The target is bacterial phosphoribosylformylglycinamidine synthase, possibly a single domain of it.

Target sequence: MTSGQQTWRIEIINRDDVVDAIGDGLCDDITDLGIRGIEKARYVRLYALQGDLSEQEVDTVAAQLLADPVTQNYRYHQDGSLDAEAGQWSVEVWFRPGVTDAAGDTTMKGVRDLGISGITAAETGRGYIISGRVTKEQVDMICRRLLANDVIERYQYYIGV

Starting minibinder: DERARRRVLREGAEQIEHFRNFAPDEAYDTLEAWIEQAYPEGSFERAVADAVLAEFGAELARR

Computed backbone of the complex, before any changes:
């Protein structure tokens, strides 16, 4: 292990004034499950990058490869999980260990094509920010019924504080 | 049924978002690989996903 090896998370979300068709559709599907306290769902595209990566290189990846500069915002950080405001839920869905992440493999190639050779791994995930009067049991049902393919994926969720 | 179809369409859209900016042949192959892993061959969900892939391929060809 060297001090140069790092894990970076990149989180990409539509700007507030851009329609989130994925999130809106999920919100409708949650309502159809009978979860009437749901108010809003937002989709967040997640990447986990590992390697000898500077902050500038990570910013280049987010800005030039991953995010649409007109319609999307991005953030990155070296620790933590998808943040949610107090009373909101954050949900993350990732591939299980040993499952092929084809989008992650393609991301690796894209990063290296930008001239960023220190990358050693890339994983992709799905994030969701769920707002409303939604219980932990209801979030778990949303994950099982709507979000995760239990054969190839795992999920985790957190209440914002 | 219609609920299963809506779920597969959403899942396809989510996956496409991860690689929308990649070269067209890489984007197509990436979606295809995910579909083969995510939906059992012969299932209703796989048939819907295969239609999404075909439509995506046609869209890429117009770029």
């Amino acid at each position: 292990m060297t001090s140069g090896q790092q894990t970076w998370r990149i989180e990409i979300i539509n700007r507030d004034d851009v329609v989130d068709a994925i999130g809106d559709g999920l919100c409708d599907d949650i309502t159809d499950l009978g979860i009437r306290g749901i108010e809003k769902a937002r989709y967040v595209r997640l990447y986990a990058l590992q390697g000898d990566l500077s902050e500038q290189e990570v910013d280049t990846v987010a800005a030039q490869l991953l995010a649409d500069p007109v319609t999307q915002n991005y953030r990155y950080h070296q620790d933590g999980s998808l943040d949610a405001e107090a009373g909101q839920w954050s949900v993350e869905v990732w591939f299980r260990p040993g499952v092929t992440d084809a989008a992650g493999d393609t991301t690796m190639k894209g990063v290296r094509d930008l001239g960023i050779s220190g990358i050693t791994a890339a994983e992709t995930g799905r994030g969701y920010i769920i707002s409303g009067r939604v219980t932990k049991e209801q979030v778990d049902m949303i994950c099982r019924r709507l979000l995760a393919n239990d054969v190839i994926e795992r999920y985790q969720y957190y209440i914002g504080v | 049924d219609e609920r299963a179809r809506r779920r597969v369409l959403r899942e396809g859209a989510e996956q496409i978002e991860h690689f929308r900016n990649f070269a067209p042949d890489e984007a197509y192959d990436t979606l295809e690989a995910w579909i083969e892993q995510a939906y059992p061959e012969g299932s209703f969900e796989r048939a819907v996903a295969d239609a999404v892939l075909a439509e995506f391929g046609a869209e890429l060809a117009r770029r």

All structures and binding outcomes here come from computation; none has been measured.

Suppose the binder receives E11S/E17A/E26K. What happens to binding?

Prediction: It drops sharply, so the starting design remains the template, the best so far and the basis for each mutant. In the binder's first helix, S11 gives up only marginal contacts, and A17 keeps the backbone hydrogen bond and packing with target R45. In the second helix, K26 packs against target T106 but brings a positive charge near target K109. Repulsion may contribute, though no substitution is tested alone.

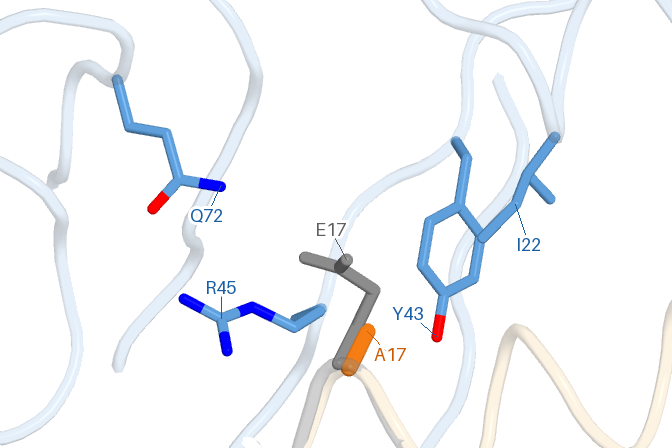
E17A near target I22, Y43, R45 and Q72, with the old side chain gray, the new one orange and target residues blue. Only one of the repeated predictions is pictured each time, with dashes for its possible hydrogen bonds; the text counts only contacts that most of the models share.

Does R3V/R6Q do anything to binding?

Prediction: Yes, it weakens it. Both arginines sit early in the first helix. Binder R3 only grazes target D32, but binder R6 forms salt bridges with target D29 and D32. Neither neutral replacement holds a contact, so the lost charge pairing is the likely cost.

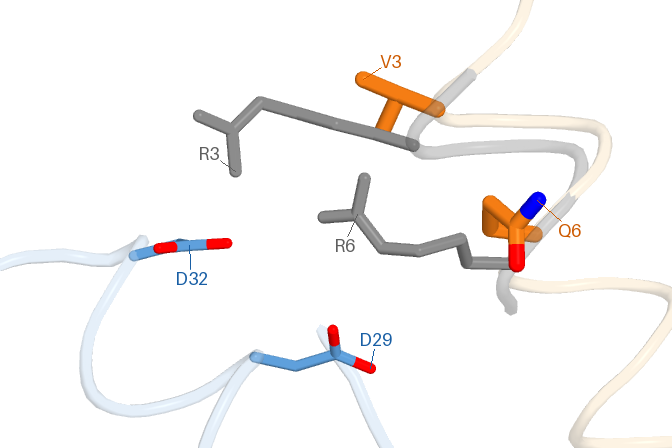
R3V/R6Q beside target D29 and D32.

Is binding impaired by R10N?

Prediction: Yes, severely. From the first helix, binder R10 packs on target L26, pairs with D29 and hydrogen-bonds to the L146 backbone. Asparagine keeps none of this, presumably because it lacks both reach and charge.

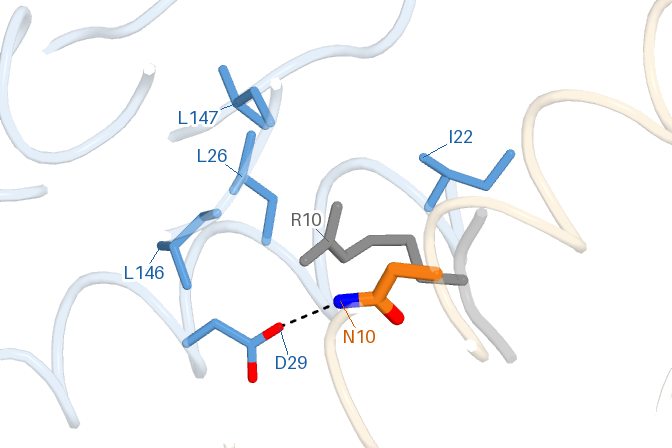
R10N among target I22, L26, D29, L146 and L147.

Does E17D/F22L hurt binding?

Prediction: Yes, badly. Binder D17 trades a backbone hydrogen bond to target R45 for a salt bridge. In the loop after the first helix, binder F22 spans target L65, T106 and T107, whereas the smaller leucine reaches only T106. Either change could be responsible.

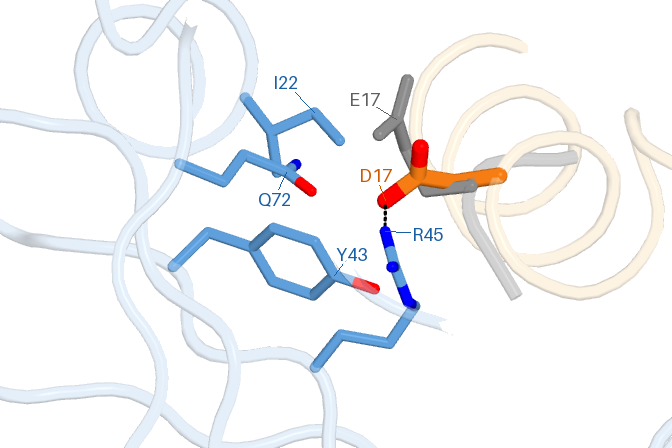
E17D near target I22, Y43, R45 and Q72.

Does F19H/N21I raise binding?

Prediction: It doesn't; it lowers it greatly. In the template, binder F19 ends the first helix against target A103, and loop residue N21 brushes target L65, L66 and A67. The mutant cannot be placed reliably on the target, so its contacts offer no explanation.

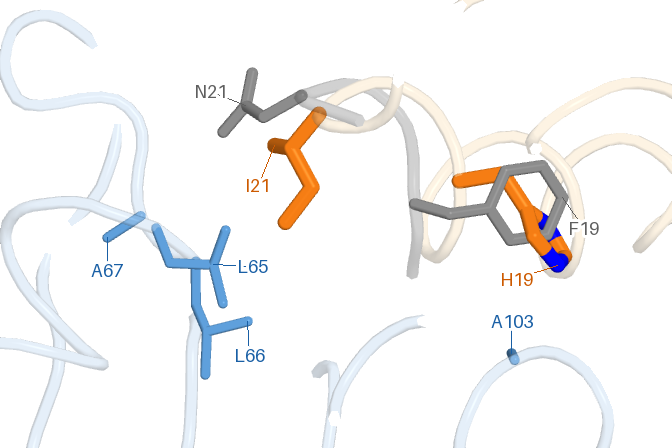
F19H/N21I beside target L65, L66, A67 and A103.

With N21W introduced, what happens to binding?

Prediction: It falls steeply, and again no dependable complex emerges. Although binder N21 makes little contact, both larger, hydrophobic replacements appear in poorly faring mutants. This loop may need a small polar residue to keep its shape or fit.

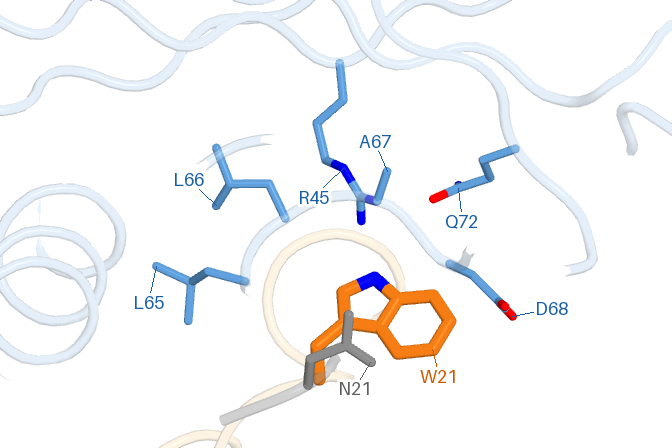
N21W near target R45, L65, L66, A67, D68 and Q72.

Does E17R affect binding at all?

Prediction: Yes, it weakens it drastically. Binder E17 lies against target R45, where another arginine would plausibly be repelled. The binder shifts, and its R17 hydrogen-bonds to target N14 instead. Binder R6 also loses its salt bridge to target D29, and binder R7 its packing on target L146.

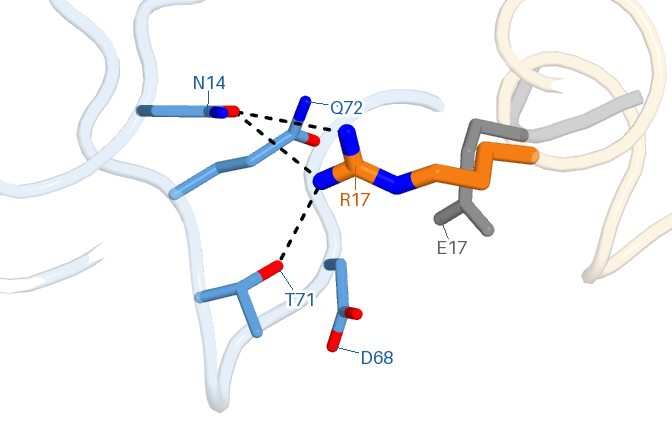
E17R near target N14, D68, T71 and Q72, with the old binder laid onto the new pose.

Is binding impaired by H18E/E26D?

Prediction: Yes, heavily. Binder H18, late in the first helix, packs on target Y47 and T124 and hydrogen-bonds to the G125 backbone. Glutamate retains only the backbone bond to Y47. Binder D26 gains packing and a salt bridge with target K109, which suggests the loss comes from position 18.

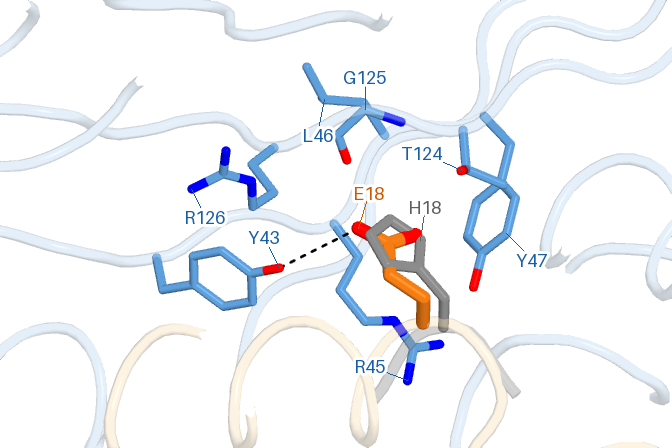
H18E among target Y43, R45, Y47, T124 and G125.

Does W34A hurt binding?

Prediction: Yes, it hurts a great deal. Binder W34 extends from the second helix onto target F95, and alanine is too short to follow. Hydrogen bonds rearrange elsewhere, but the missing aromatic packing is the simplest explanation.

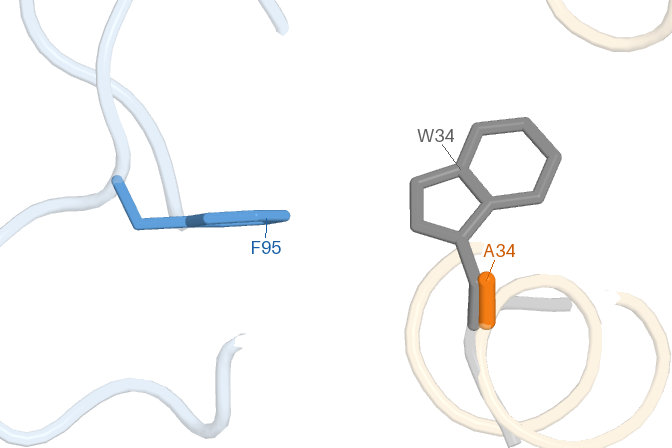
W34A beside target F95.

Say whether E14W/Q37L raises binding.

Prediction: It doesn't; binding plunges, with no credible placement on the target. In the first helix, binder E14 forms a salt bridge with target R126 and a hydrogen bond with Y128. In the second, binder Q37 hydrogen-bonds to the target's T100 backbone. Neither hydrophobic replacement can reproduce this chemistry, and their effects cannot be separated.

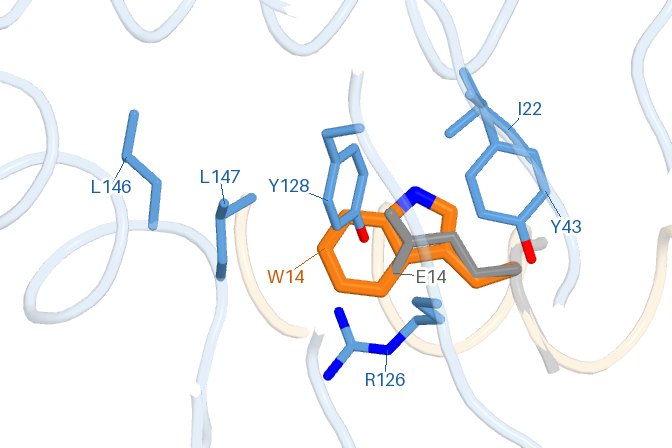
E14W among target I22, Y43, R126, Y128, L146 and L147.

Suppose R6L is introduced. What happens to binding?

Prediction: It decreases sharply, and the binder's position becomes uncertain. Leucine, like the earlier glutamine, cannot form salt bridges with target D29 and D32. This single substitution supports the need for positive charge here.

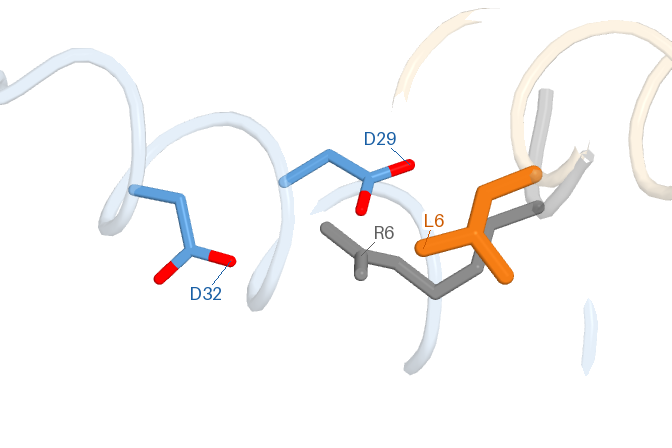
R6L beside target D29 and D32.

Does E26I do anything to binding?

Prediction: Yes, it strengthens it, and this mutant becomes the template. Binder E26 only skims target T106 and K109, while isoleucine packs against T106. That closer fit may explain the gain. Binder R7 also adds a hydrogen bond to the target's L146 backbone, although some contacts elsewhere disappear.

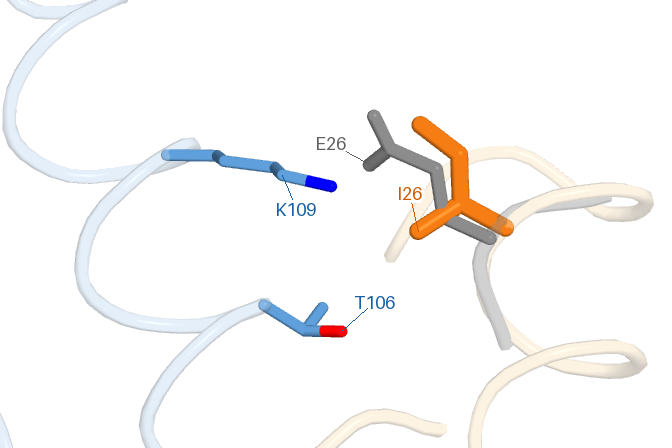
E26I beside target T106 and K109.

Is binding impaired by R7K/H18L/A38G?

Prediction: Yes, severely. In the first helix, binder R7 hydrogen-bonds to the backbone of target R145, L146 and A148; lysine, lacking arginine's broad donor group, merely packs there. Binder L18 keeps most of the histidine's packing but loses target R45 and G125. Binder G38 keeps its backbone bond to target N149, though glycine may loosen the second helix. The lost arginine bonds are a plausible but unisolated cause.

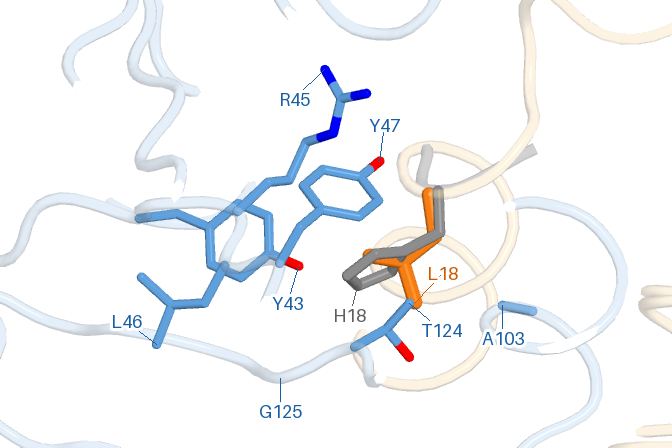
H18L among target R45, Y47, A103, T124 and G125.

Does I26D/D29R/T30V hurt binding?

Prediction: Yes, it hurts. All three lie in the second helix. Binder D26 still packs on target T106 and adds a salt bridge to K109, while binder position 29 has no lasting contact before or after. Binder V30 keeps the packing on target A102 and A103 but lacks threonine's hydrogen bond to T106. These contacts identify no clear cause.

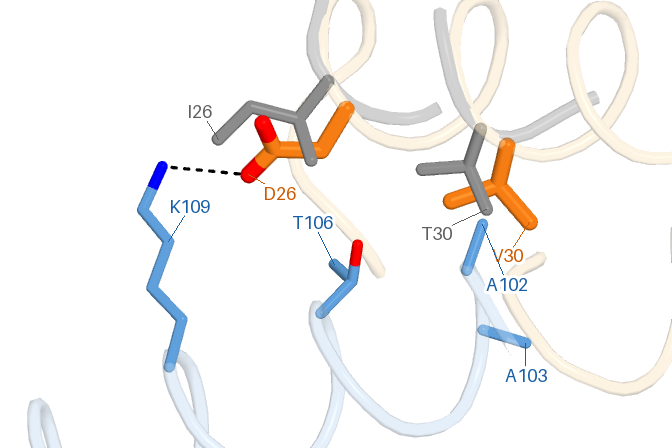
T30V and I26D beside target A102, A103, T106 and K109.

Does F19V/T30V raise binding?

Prediction: It does, and both substitutions join the template. Binder V19 touches target A103 more lightly than phenylalanine did. Binder V30 again packs on target A102 and A103 without bonding to T106, so that bond appears dispensable. Binder N21 gains a hydrogen bond to the target's L65 backbone. The smaller residue at 19 may help the loop settle, but neither valine can be credited alone.

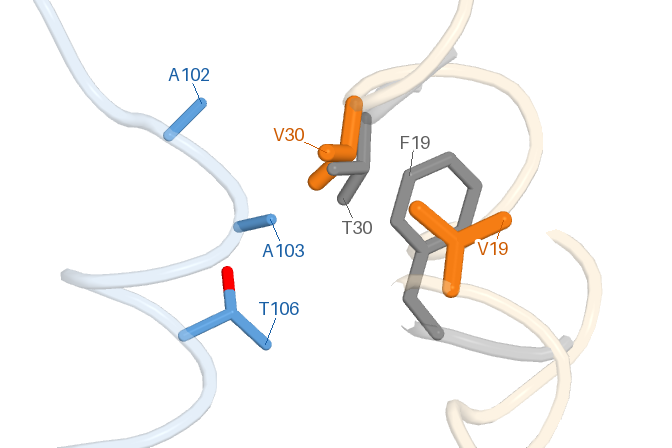
F19V/T30V beside target A102, A103 and T106.

With R7F/R10E/A38P introduced, what happens to binding?

Prediction: It falls steeply, leaving no reliable complex. The binder loses both arginines that bond to the target backbone around L146. Its E10 would face the like charge of target D29, and proline could distort the second helix where binder A38 bonds to target N149. Any of these might contribute.

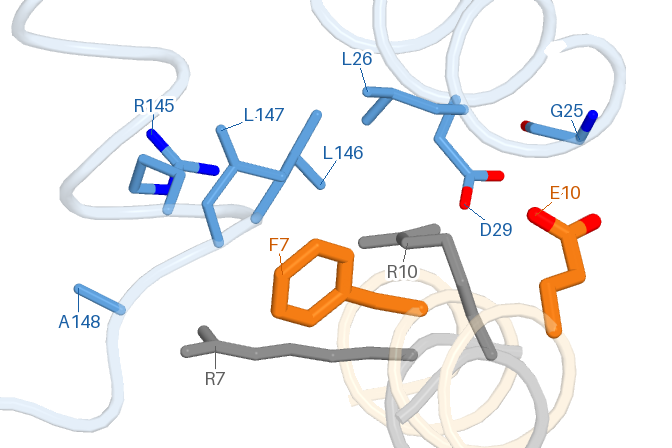
R7F and R10E near target L26, D29 and R145 to A148, with the mutant laid onto the template's pose.

Does H18L/V30H change binding at all?

Prediction: Yes, it weakens it greatly. Binder L18 keeps only target T124, losing R45, Y47 and G125. Binder H30 still packs on target A102 and A103 and adds a hydrogen bond to the A103 backbone. Its larger ring may prop the surfaces apart, though this pair cannot establish that.

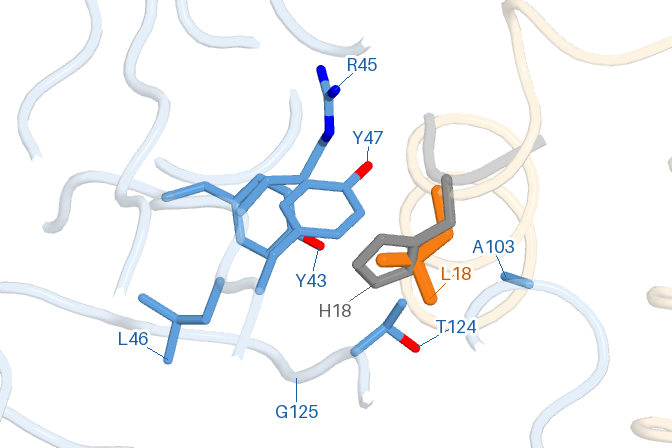
H18L near target R45, Y47, A103, T124 and G125.

Is binding impaired by G12A/H18L/I26D?

Prediction: Not at all; it is enhanced, and this mutant becomes the template. Binder L18 now packs on target R45, Y47, A103 and T124, with a backbone bond to Y47. Binder D26 packs on target T106, and binder F22 gains target L66 and T107. Neither glycine nor alanine at binder position 12 holds a contact, but alanine may steady the first helix. H18L and I26D both appear in weaker mutants too, so the credit belongs to the combination.

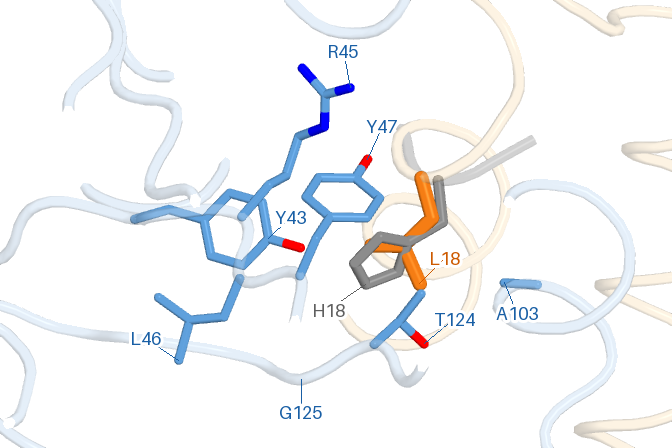
H18L among target R45, Y47, A103, T124 and G125.

Does R10N/E11R/E14R hurt binding?

Prediction: Yes, badly, and the binder has no trustworthy placement. R10N already fares poorly alone. Binder E11 only grazes target R126, L146 and L147, but binder E14 pairs with that R126, so the new arginines probably replace attraction with repulsion.

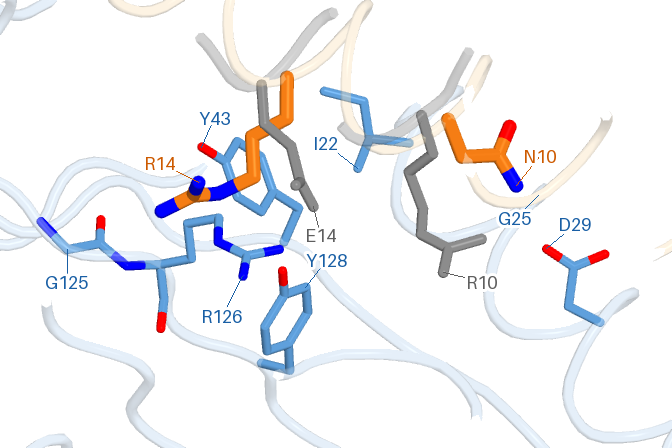
R10N and E14R near target I22, D29, Y43, R126 and Y128, with the mutant laid onto the template's pose.

The best design overall carries G12A/H18L/F19V/E26D/T30V relative to the start. It is predicted to bind far better, through a confidently modelled interface.

Final sequence: DERARRRVLREAAEQIELVRNFAPDDAYDVLEAWIEQAYPEGSFERAVADAVLAEFGAELARR

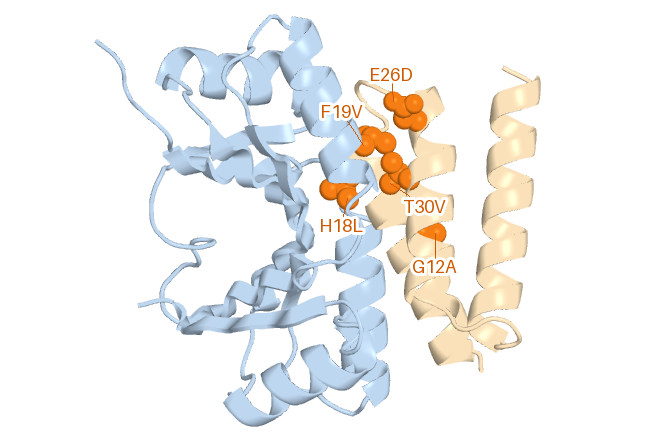
The final complex, with the target pale blue, the binder pale orange and side chains that differ from the start as orange spheres.

What does this target want from a binder? The predictions favor arginines at binder positions 6, 7 and 10, facing target D29, D32 and the backbone from R145 to A148. They favor glutamate at 14 and 17, near target R126 and R45, a small polar residue at 21, and aromatic rings at 22 and 34, against target L65/T106 and F95. Binder Q37 and A38 hydrogen-bond to target T100 and N149. Support is most direct at binder positions 6, 10, 17, 21 and 34, where single substitutions are tested.

Among the binder's more flexible positions, the models favor valines at 19 and 30 near target A103, and leucine at 18 when accompanied by A12 and D26. Position 26 accommodates isoleucine or aspartate against target T106, depending on context. They disfavor removing the anchoring charges or aromatic rings, adding bulk at 21 and placing arginine at 17, and less certainly, lysine at 26, glutamate at 18 and histidine at 30.